The binder covered one face of a β-sheet in holo-[acyl-carrier-protein] synthase from Azoarcus sp., a surface of mixed nonpolar and polar side chains with charged residues at its edges.

Target sequence: MIHGIGTDIVHIARIRTSLERHGERFAERILAESEREAWRASRDPARFLAKRFAAKEAFGKALGTGVAVPATLHAVAVDHDALGKPLYRYGDGLQTYLDDRRLNAHLSLTDENDYVVAFAVIETR

The starting binder was a 69-residue miniprotein: SDEDDAGLSPEERAKKPRRNHFQLHNEIIEALRQGKTLDEIRAMVNNSKYPKLIKKLMRKLLDFLRSLQ

Here is the predicted structure of the unmutated complex.
């Protein structure tokens, strides 16, 4: 049963401008601790951040809380499975919140020219 | 860098694509709540007056929803 759906579109150049202006602190506001090493190794830091930001915004919309406690920017992370497919990971508090409500989230990320698009679907098991 | 000063303020540029996206997104959510099928919702999207990019993105959303079955 679908609990909620969230979508978000992020202009990569806006992220690039913010990174140029504010440096690594801007990235640290968006990235969970688990994501920071991969970001530093990324060939396209702005696109990487745009994907993570879009995914987390989409998640908050699908959950119905927005990006706010319990689904803060640092509580939501993006990881990949063995085939490279993106998926959500959660801090302990958010994981417990989702488990208590029997919620599962699905993520789709794509690029369209200068934009990143994220789709999040949350369903009840 | 196109400092995003092509006649629009930063707020206006940020709002334009997001407004159209939110409008069609909400229509899709409402149709799902009304029990419409994914095929019915796809026809609604195809027949809408939204820009081609927004319709393309919402069709991708519908493909994603189908893949979760």

Its first helix lay along the target's strand from Ile5 to Ile9, while its third crossed the strands bearing the target's His106, Val117, Phe119 and Val121. Every structure and outcome here was computed, and none was measured. Each variant was compared with the parent sequence, meaning the best design up to that point, and all mutations were in the binder.

A variant combining p.His21Lys, p.Ile29Leu, p.Phe64His and p.Leu68Asn ranked far lower. Binder His21 had hydrogen-bonded to target Thr7, Ile29 had touched target Ile5, and Phe64 and Leu68 had covered the patch around target His106 and Val121. The variant could not be placed reliably, so no single mutation could be blamed.

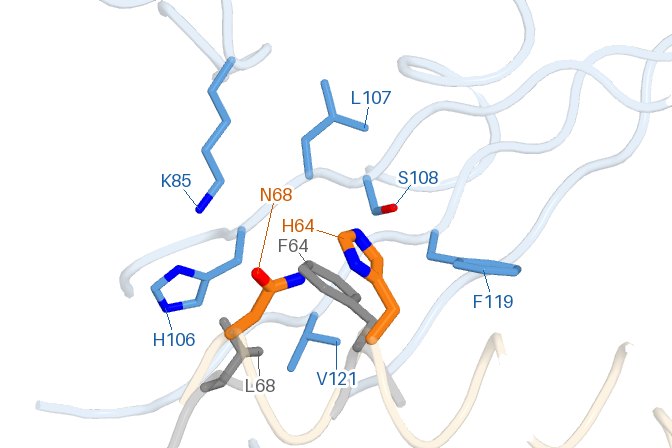
Mutations p.Phe64His and p.Leu68Asn, overlaid on the earlier pose near target His106, Phe119 and Val121, with old side chains gray, new ones orange and target residues blue. The close-ups each come from a single predicted structure, whose polar contacts are dashed; the text follows the consensus of the predictions, so the two can differ.

With p.Leu65Ser alone, the design ranked lower. Leucine on the third helix had rested against target Ile5 and Val121, and with serine the binder's placement became uncertain. A small polar side chain probably supported nonpolar packing poorly, whether against the target or within the binder.

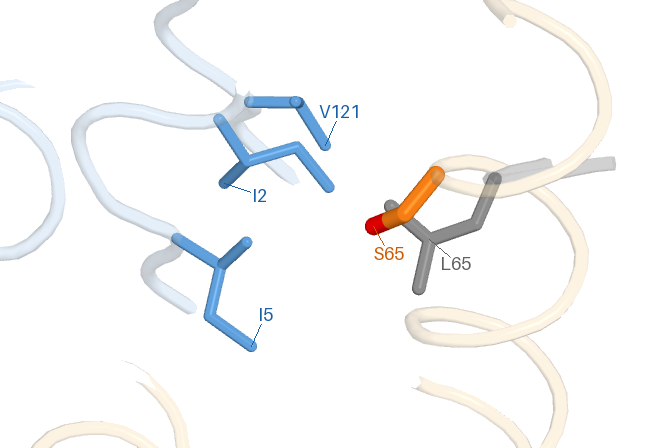
Mutation p.Leu65Ser beside target Ile2, Ile5 and Val121.

The mutation p.Leu57Tyr ranked far higher and was carried forward. Tyrosine, also on the third helix, met the same target residues as leucine, Ile9 and Val117. The binder shifted, and its His21 and Leu61 lost touch with target Thr7. These contacts did not explain the gain, though a broad ring may have filled the space better.

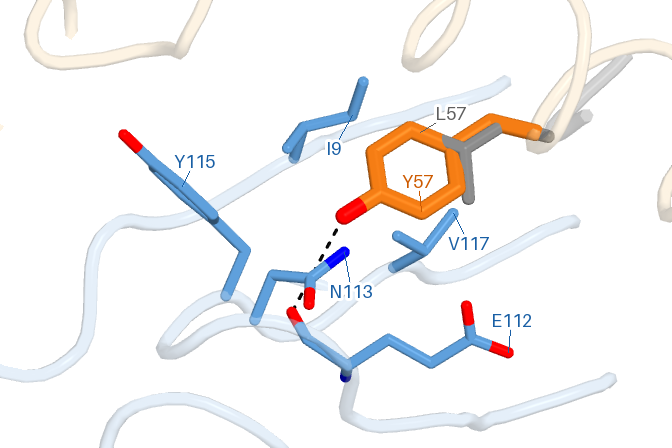
Mutation p.Leu57Tyr near target Ile9, Glu112 and Val117.

Next, p.Phe64Met ranked higher and joined the parent sequence. Methionine kept the contacts with target His106, Leu107, Ser108 and Val121 but gave up Phe119. In the shifted pose, binder His21 regained its hydrogen bond to target Thr7 and reached Val117 and Phe119, while binder His25 lost its own bond to that threonine. The flexible side chain may have let the helices settle differently.

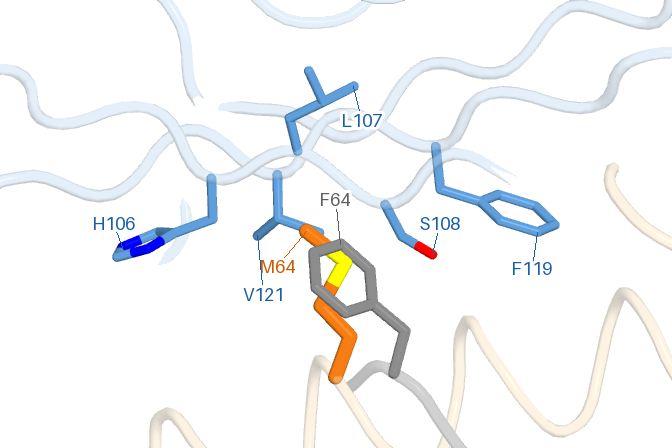
Mutation p.Phe64Met among target His106, Ser108, Phe119 and Val121.

The variant carrying p.His25Phe also ranked higher and became the parent sequence. On the first helix, histidine had been touching only target Thr7, whereas phenylalanine spread across Ile5, Gly6, Thr7 and Phe119. Glycine has no side chain, so the target's Gly6 plausibly left a flat floor for a large nonpolar ring.

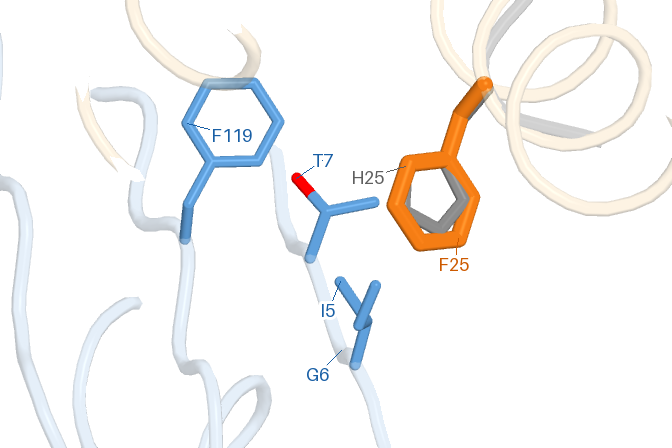
Mutation p.His25Phe over target Ile5, Gly6, Thr7 and Phe119.

Together, p.Phe22Leu, p.Phe25Val, p.Tyr57Gln and p.Lys60Arg ranked far lower. Leu22 only grazed target Thr7, and Val25 retained just that threonine from the ring's footprint. Gln57 hydrogen-bonded to target Glu112 but lost Thr110, which Arg60 touched as lysine had. Removing aromatic rings from both helices probably cost more than the hydrogen bond returned.

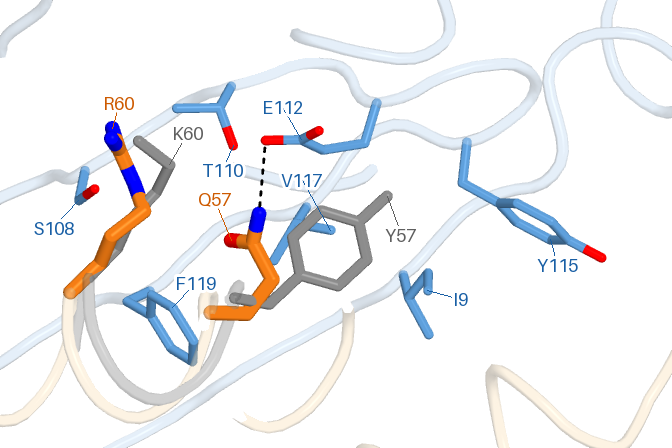
Mutations p.Tyr57Gln and p.Lys60Arg near target Thr110, Glu112, Val117 and Phe119.

The set p.Asp5Leu, p.Ile29Val, p.Met58Gly and p.Met64Phe ranked far lower too. Binder position 5, in a loop, had no stable contact before or after, and Val29 still met target Ile5. Phe64 recovered target Phe119, while Gly58 lost it. The binder moved, and its Arg18 gave up a salt bridge to target Asp8 and a hydrogen bond to the backbone of Ile9. Glycine may have loosened the third helix.

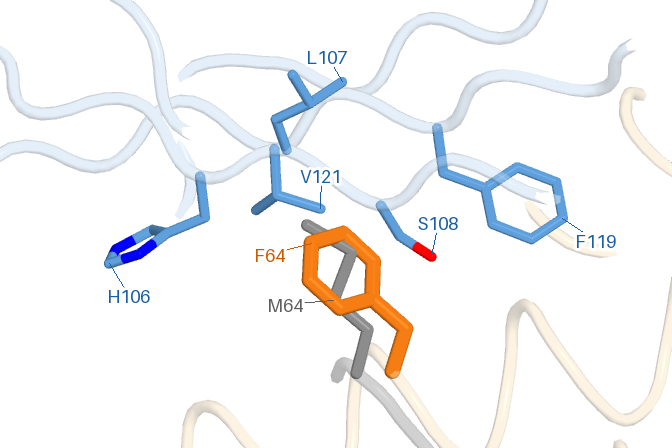
Mutation p.Met64Phe against target His106, Leu107, Phe119 and Val121.

A related set, p.Asp5Leu, p.Pro17Thr, p.Ile29Val and p.Met64Phe, ranked higher, and all four were kept. Thr17 touched target Tyr115 as proline had, Val29 left target Ile5, and Phe64 again reached target Phe119. Elsewhere, binder Ala14 and Leu53 picked up target His11 and Tyr115, respectively, while Leu65 drew away from target Ile5 and Val121. The contrast with the preceding variant suggested that Gly58 had hurt, Thr17 had helped, or both, consistent with glycine and proline often destabilizing helices.

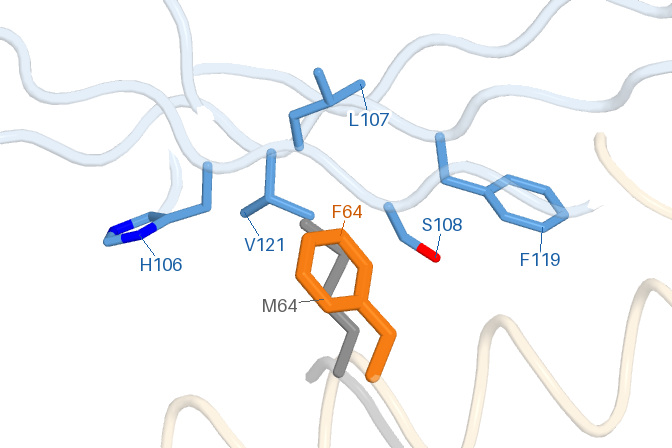
Mutation p.Met64Phe with target His106, Ser108, Phe119 and Val121.

Introducing p.Leu68Asp gave a design that ranked lower. Near the binder's C terminus, leucine had covered target His106 and Val121, but aspartate held neither. A short, charged side chain was probably a poor substitute for that nonpolar cover.

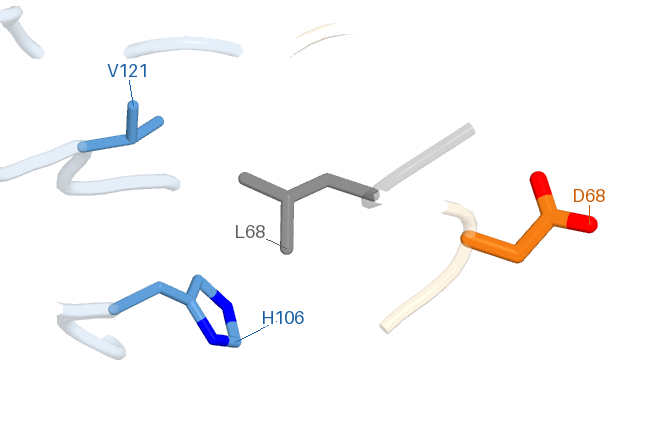
Mutation p.Leu68Asp beside target His106 and Val121.

The p.Phe25Ile variant likewise ranked lower. Isoleucine touched target Thr7 but lost Ile5, Gly6 and Phe119, much as valine had. Being nonpolar was apparently not enough here, and the ring's reach seemed to matter.

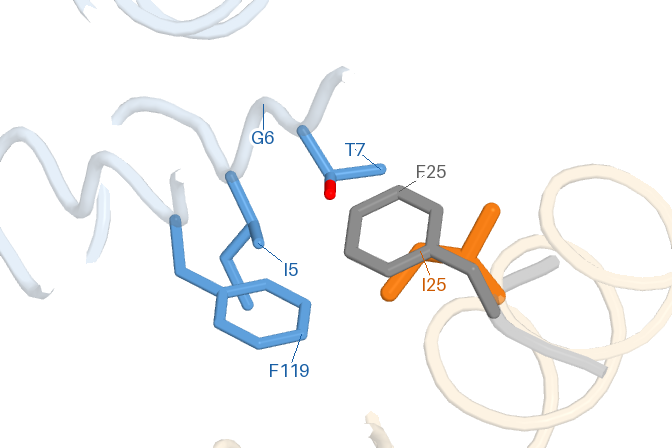
Mutation p.Phe25Ile over target Ile5, Gly6, Thr7 and Phe119.

Combining p.Arg13Gln, p.Ala14Gly, p.Phe64Lys and p.Leu68Tyr produced a variant that ranked far lower. Binder position 13 stayed marginal, and Gly14 lost target His11. Tyr68 kept leucine's partners and added a hydrogen bond to target His106, but Lys64 held only target Ser108. Placing a charge on the patch that phenylalanine had covered was a likely cause, though not one tested alone.

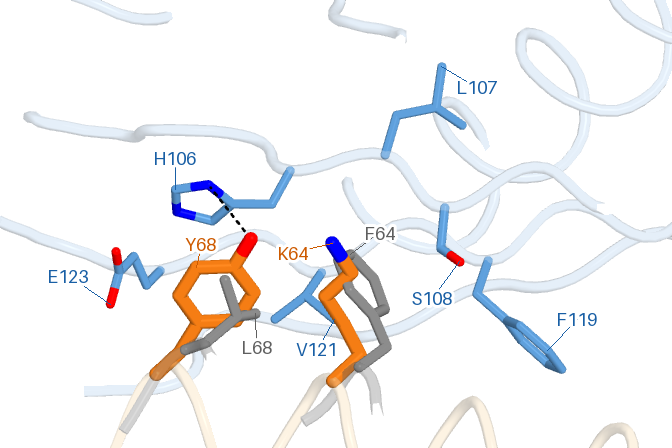
Mutations p.Phe64Lys and p.Leu68Tyr near target His106, Ser108, Phe119 and Val121.

With p.Tyr57Phe, the design ranked about level, so tyrosine stayed. Phenylalanine preserved the contacts with target Ile9, Thr110, Glu112 and Val117 and added Tyr115. The tyrosine hydroxyl therefore seemed dispensable.

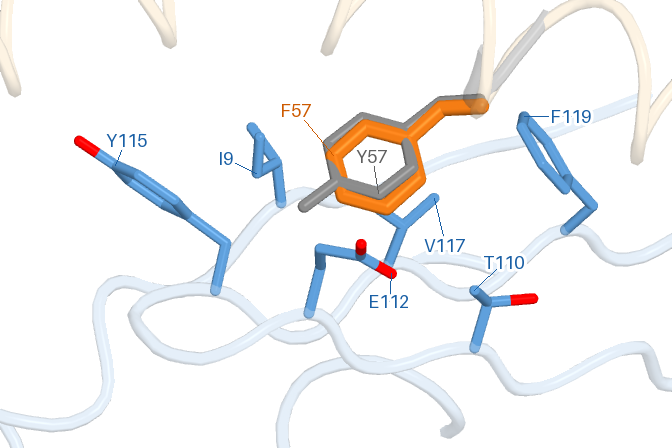
Mutation p.Tyr57Phe among target Ile9, Thr110, Glu112, Tyr115 and Val117.

A variant with p.Ala14Tyr, p.Met58Ile, p.Leu65Val and p.Leu68Glu ranked far lower. Tyr14 extended from target His11 to Arg14 and Tyr115, Ile58 kept target Phe119, and binder position 65 remained peripheral. Glu68 formed a salt bridge with target Lys85 and a hydrogen bond with His106, but lost Val121. The polar gains may not have repaid that loss, and β-branched isoleucine and valine may also have strained the helix.

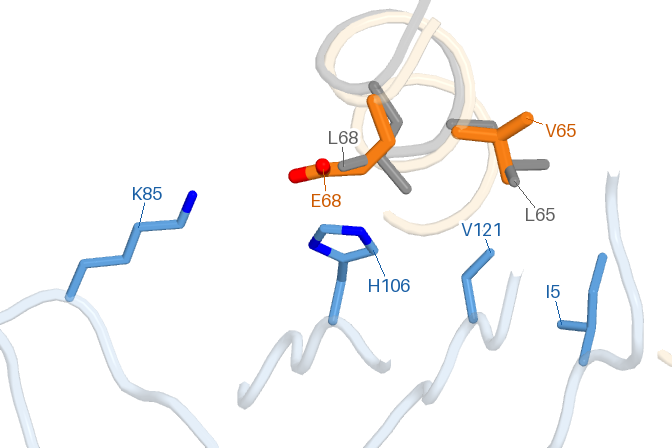
Mutations p.Leu68Glu and p.Leu65Val near target Ile5, Lys85, His106 and Val121.

The mutation p.Leu53Gln left the ranking essentially unchanged and was not kept. Leucine had leaned on target Tyr115, while glutamine only brushed it and Glu112. This contact at the rim apparently contributed little.

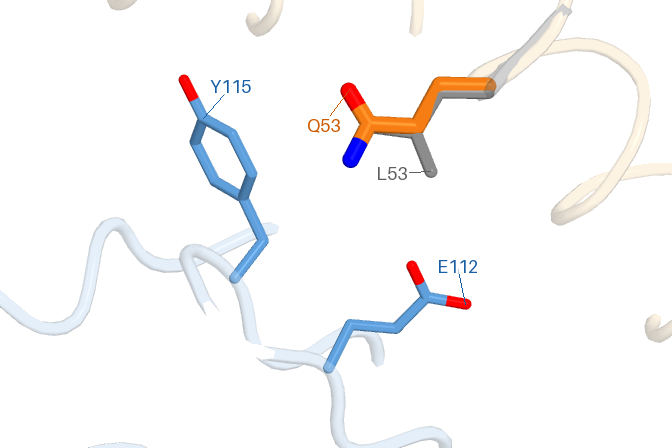
Mutation p.Leu53Gln beside target Glu112 and Tyr115.

Similarly, p.Met58Lys ranked alongside the parent sequence, which was retained. Lysine gave up methionine's contact with target Phe119 at no evident cost. Any earlier harm from glycine here was thus more likely a matter of helix stability than of that contact.

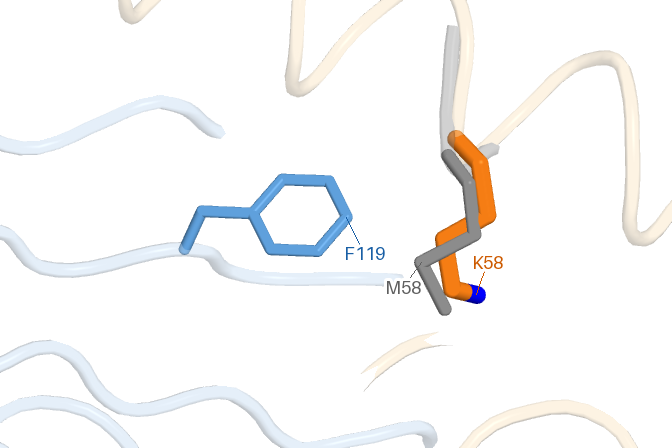
Mutation p.Met58Lys near target Phe119.

The p.Tyr57Trp variant ranked about the same and was set aside. Tryptophan held target Ile9 and Val117, exchanging Thr110 and Glu112 for Tyr115. The site seemed to accept aromatic rings of different sizes.

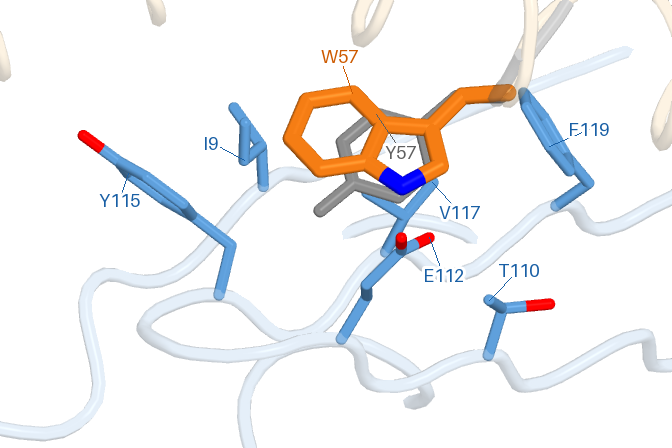
Mutation p.Tyr57Trp among target Ile9, Thr110, Glu112, Tyr115 and Val117.

Taken together, p.Ala14Val, p.Arg18Ile, p.Leu32Phe and p.Phe64Met ranked no higher or lower to speak of, and the parent sequence stood. Val14 kept target His11, while Ile18 still touched target Ile9 but lost arginine's salt bridge, its backbone hydrogen bond and its potentially repulsive approach to target Lys61. Phe32 gained a hold on target Ile2 and Ile5, and Met64 again released target Phe119. Gains and losses may have cancelled.

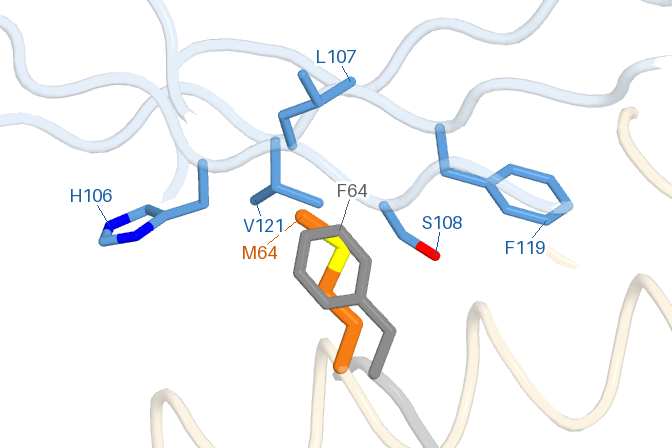
Mutation p.Phe64Met beside target His106, Ser108, Phe119 and Val121.

The best design overall carried p.Asp5Leu, p.Pro17Thr, p.His25Phe, p.Ile29Val and p.Leu57Tyr, with position 64 back at its original phenylalanine. It ranked far higher than the starting binder, and its interface was predicted with confidence.

Final sequence: SDEDLAGLSPEERAKKTRRNHFQLFNEIVEALRQGKTLDEIRAMVNNSKYPKLIKKYMRKLLDFLRSLQ

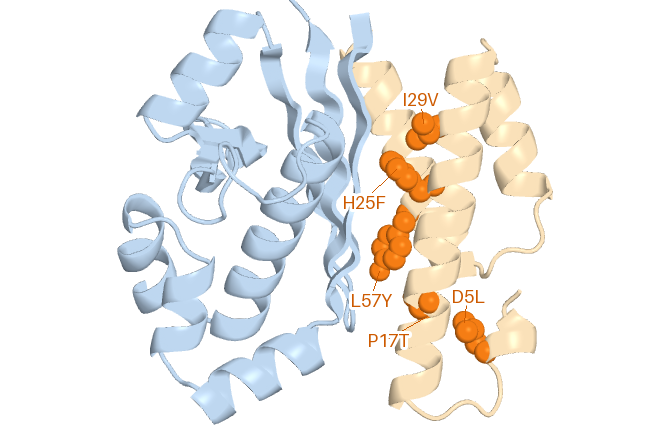
The whole final complex, with the target pale blue, the binder pale orange and side chains that differ from the start as orange spheres.

For this target, the predictions favored broad nonpolar cover of the sheet from both helices. Binder position 25 did best with phenylalanine lying over target Ile5, Gly6, Thr7 and Phe119. Position 57 called for an aromatic ring against target Ile9 and Val117, with tyrosine, phenylalanine and tryptophan about equal. Position 64 suited phenylalanine or methionine over target His106 to Ser108 and Val121, and leucine at 68 extended that cover. Binder His21 and Arg18 supplied polar contacts to target Thr7 and Asp8, and Lys56 paired with target Glu112, though none was tested alone. Positions 53 and 58 tolerated polar replacements.

The predictions disfavored a smaller branched side chain at binder position 25, serine at 65 and aspartate at 68. Less certainly, because these came with other mutations, they argued against glycine within the helices and against trading nonpolar cover at 57, 64 or 68 for polar or charged groups, even when a new hydrogen bond or salt bridge appeared.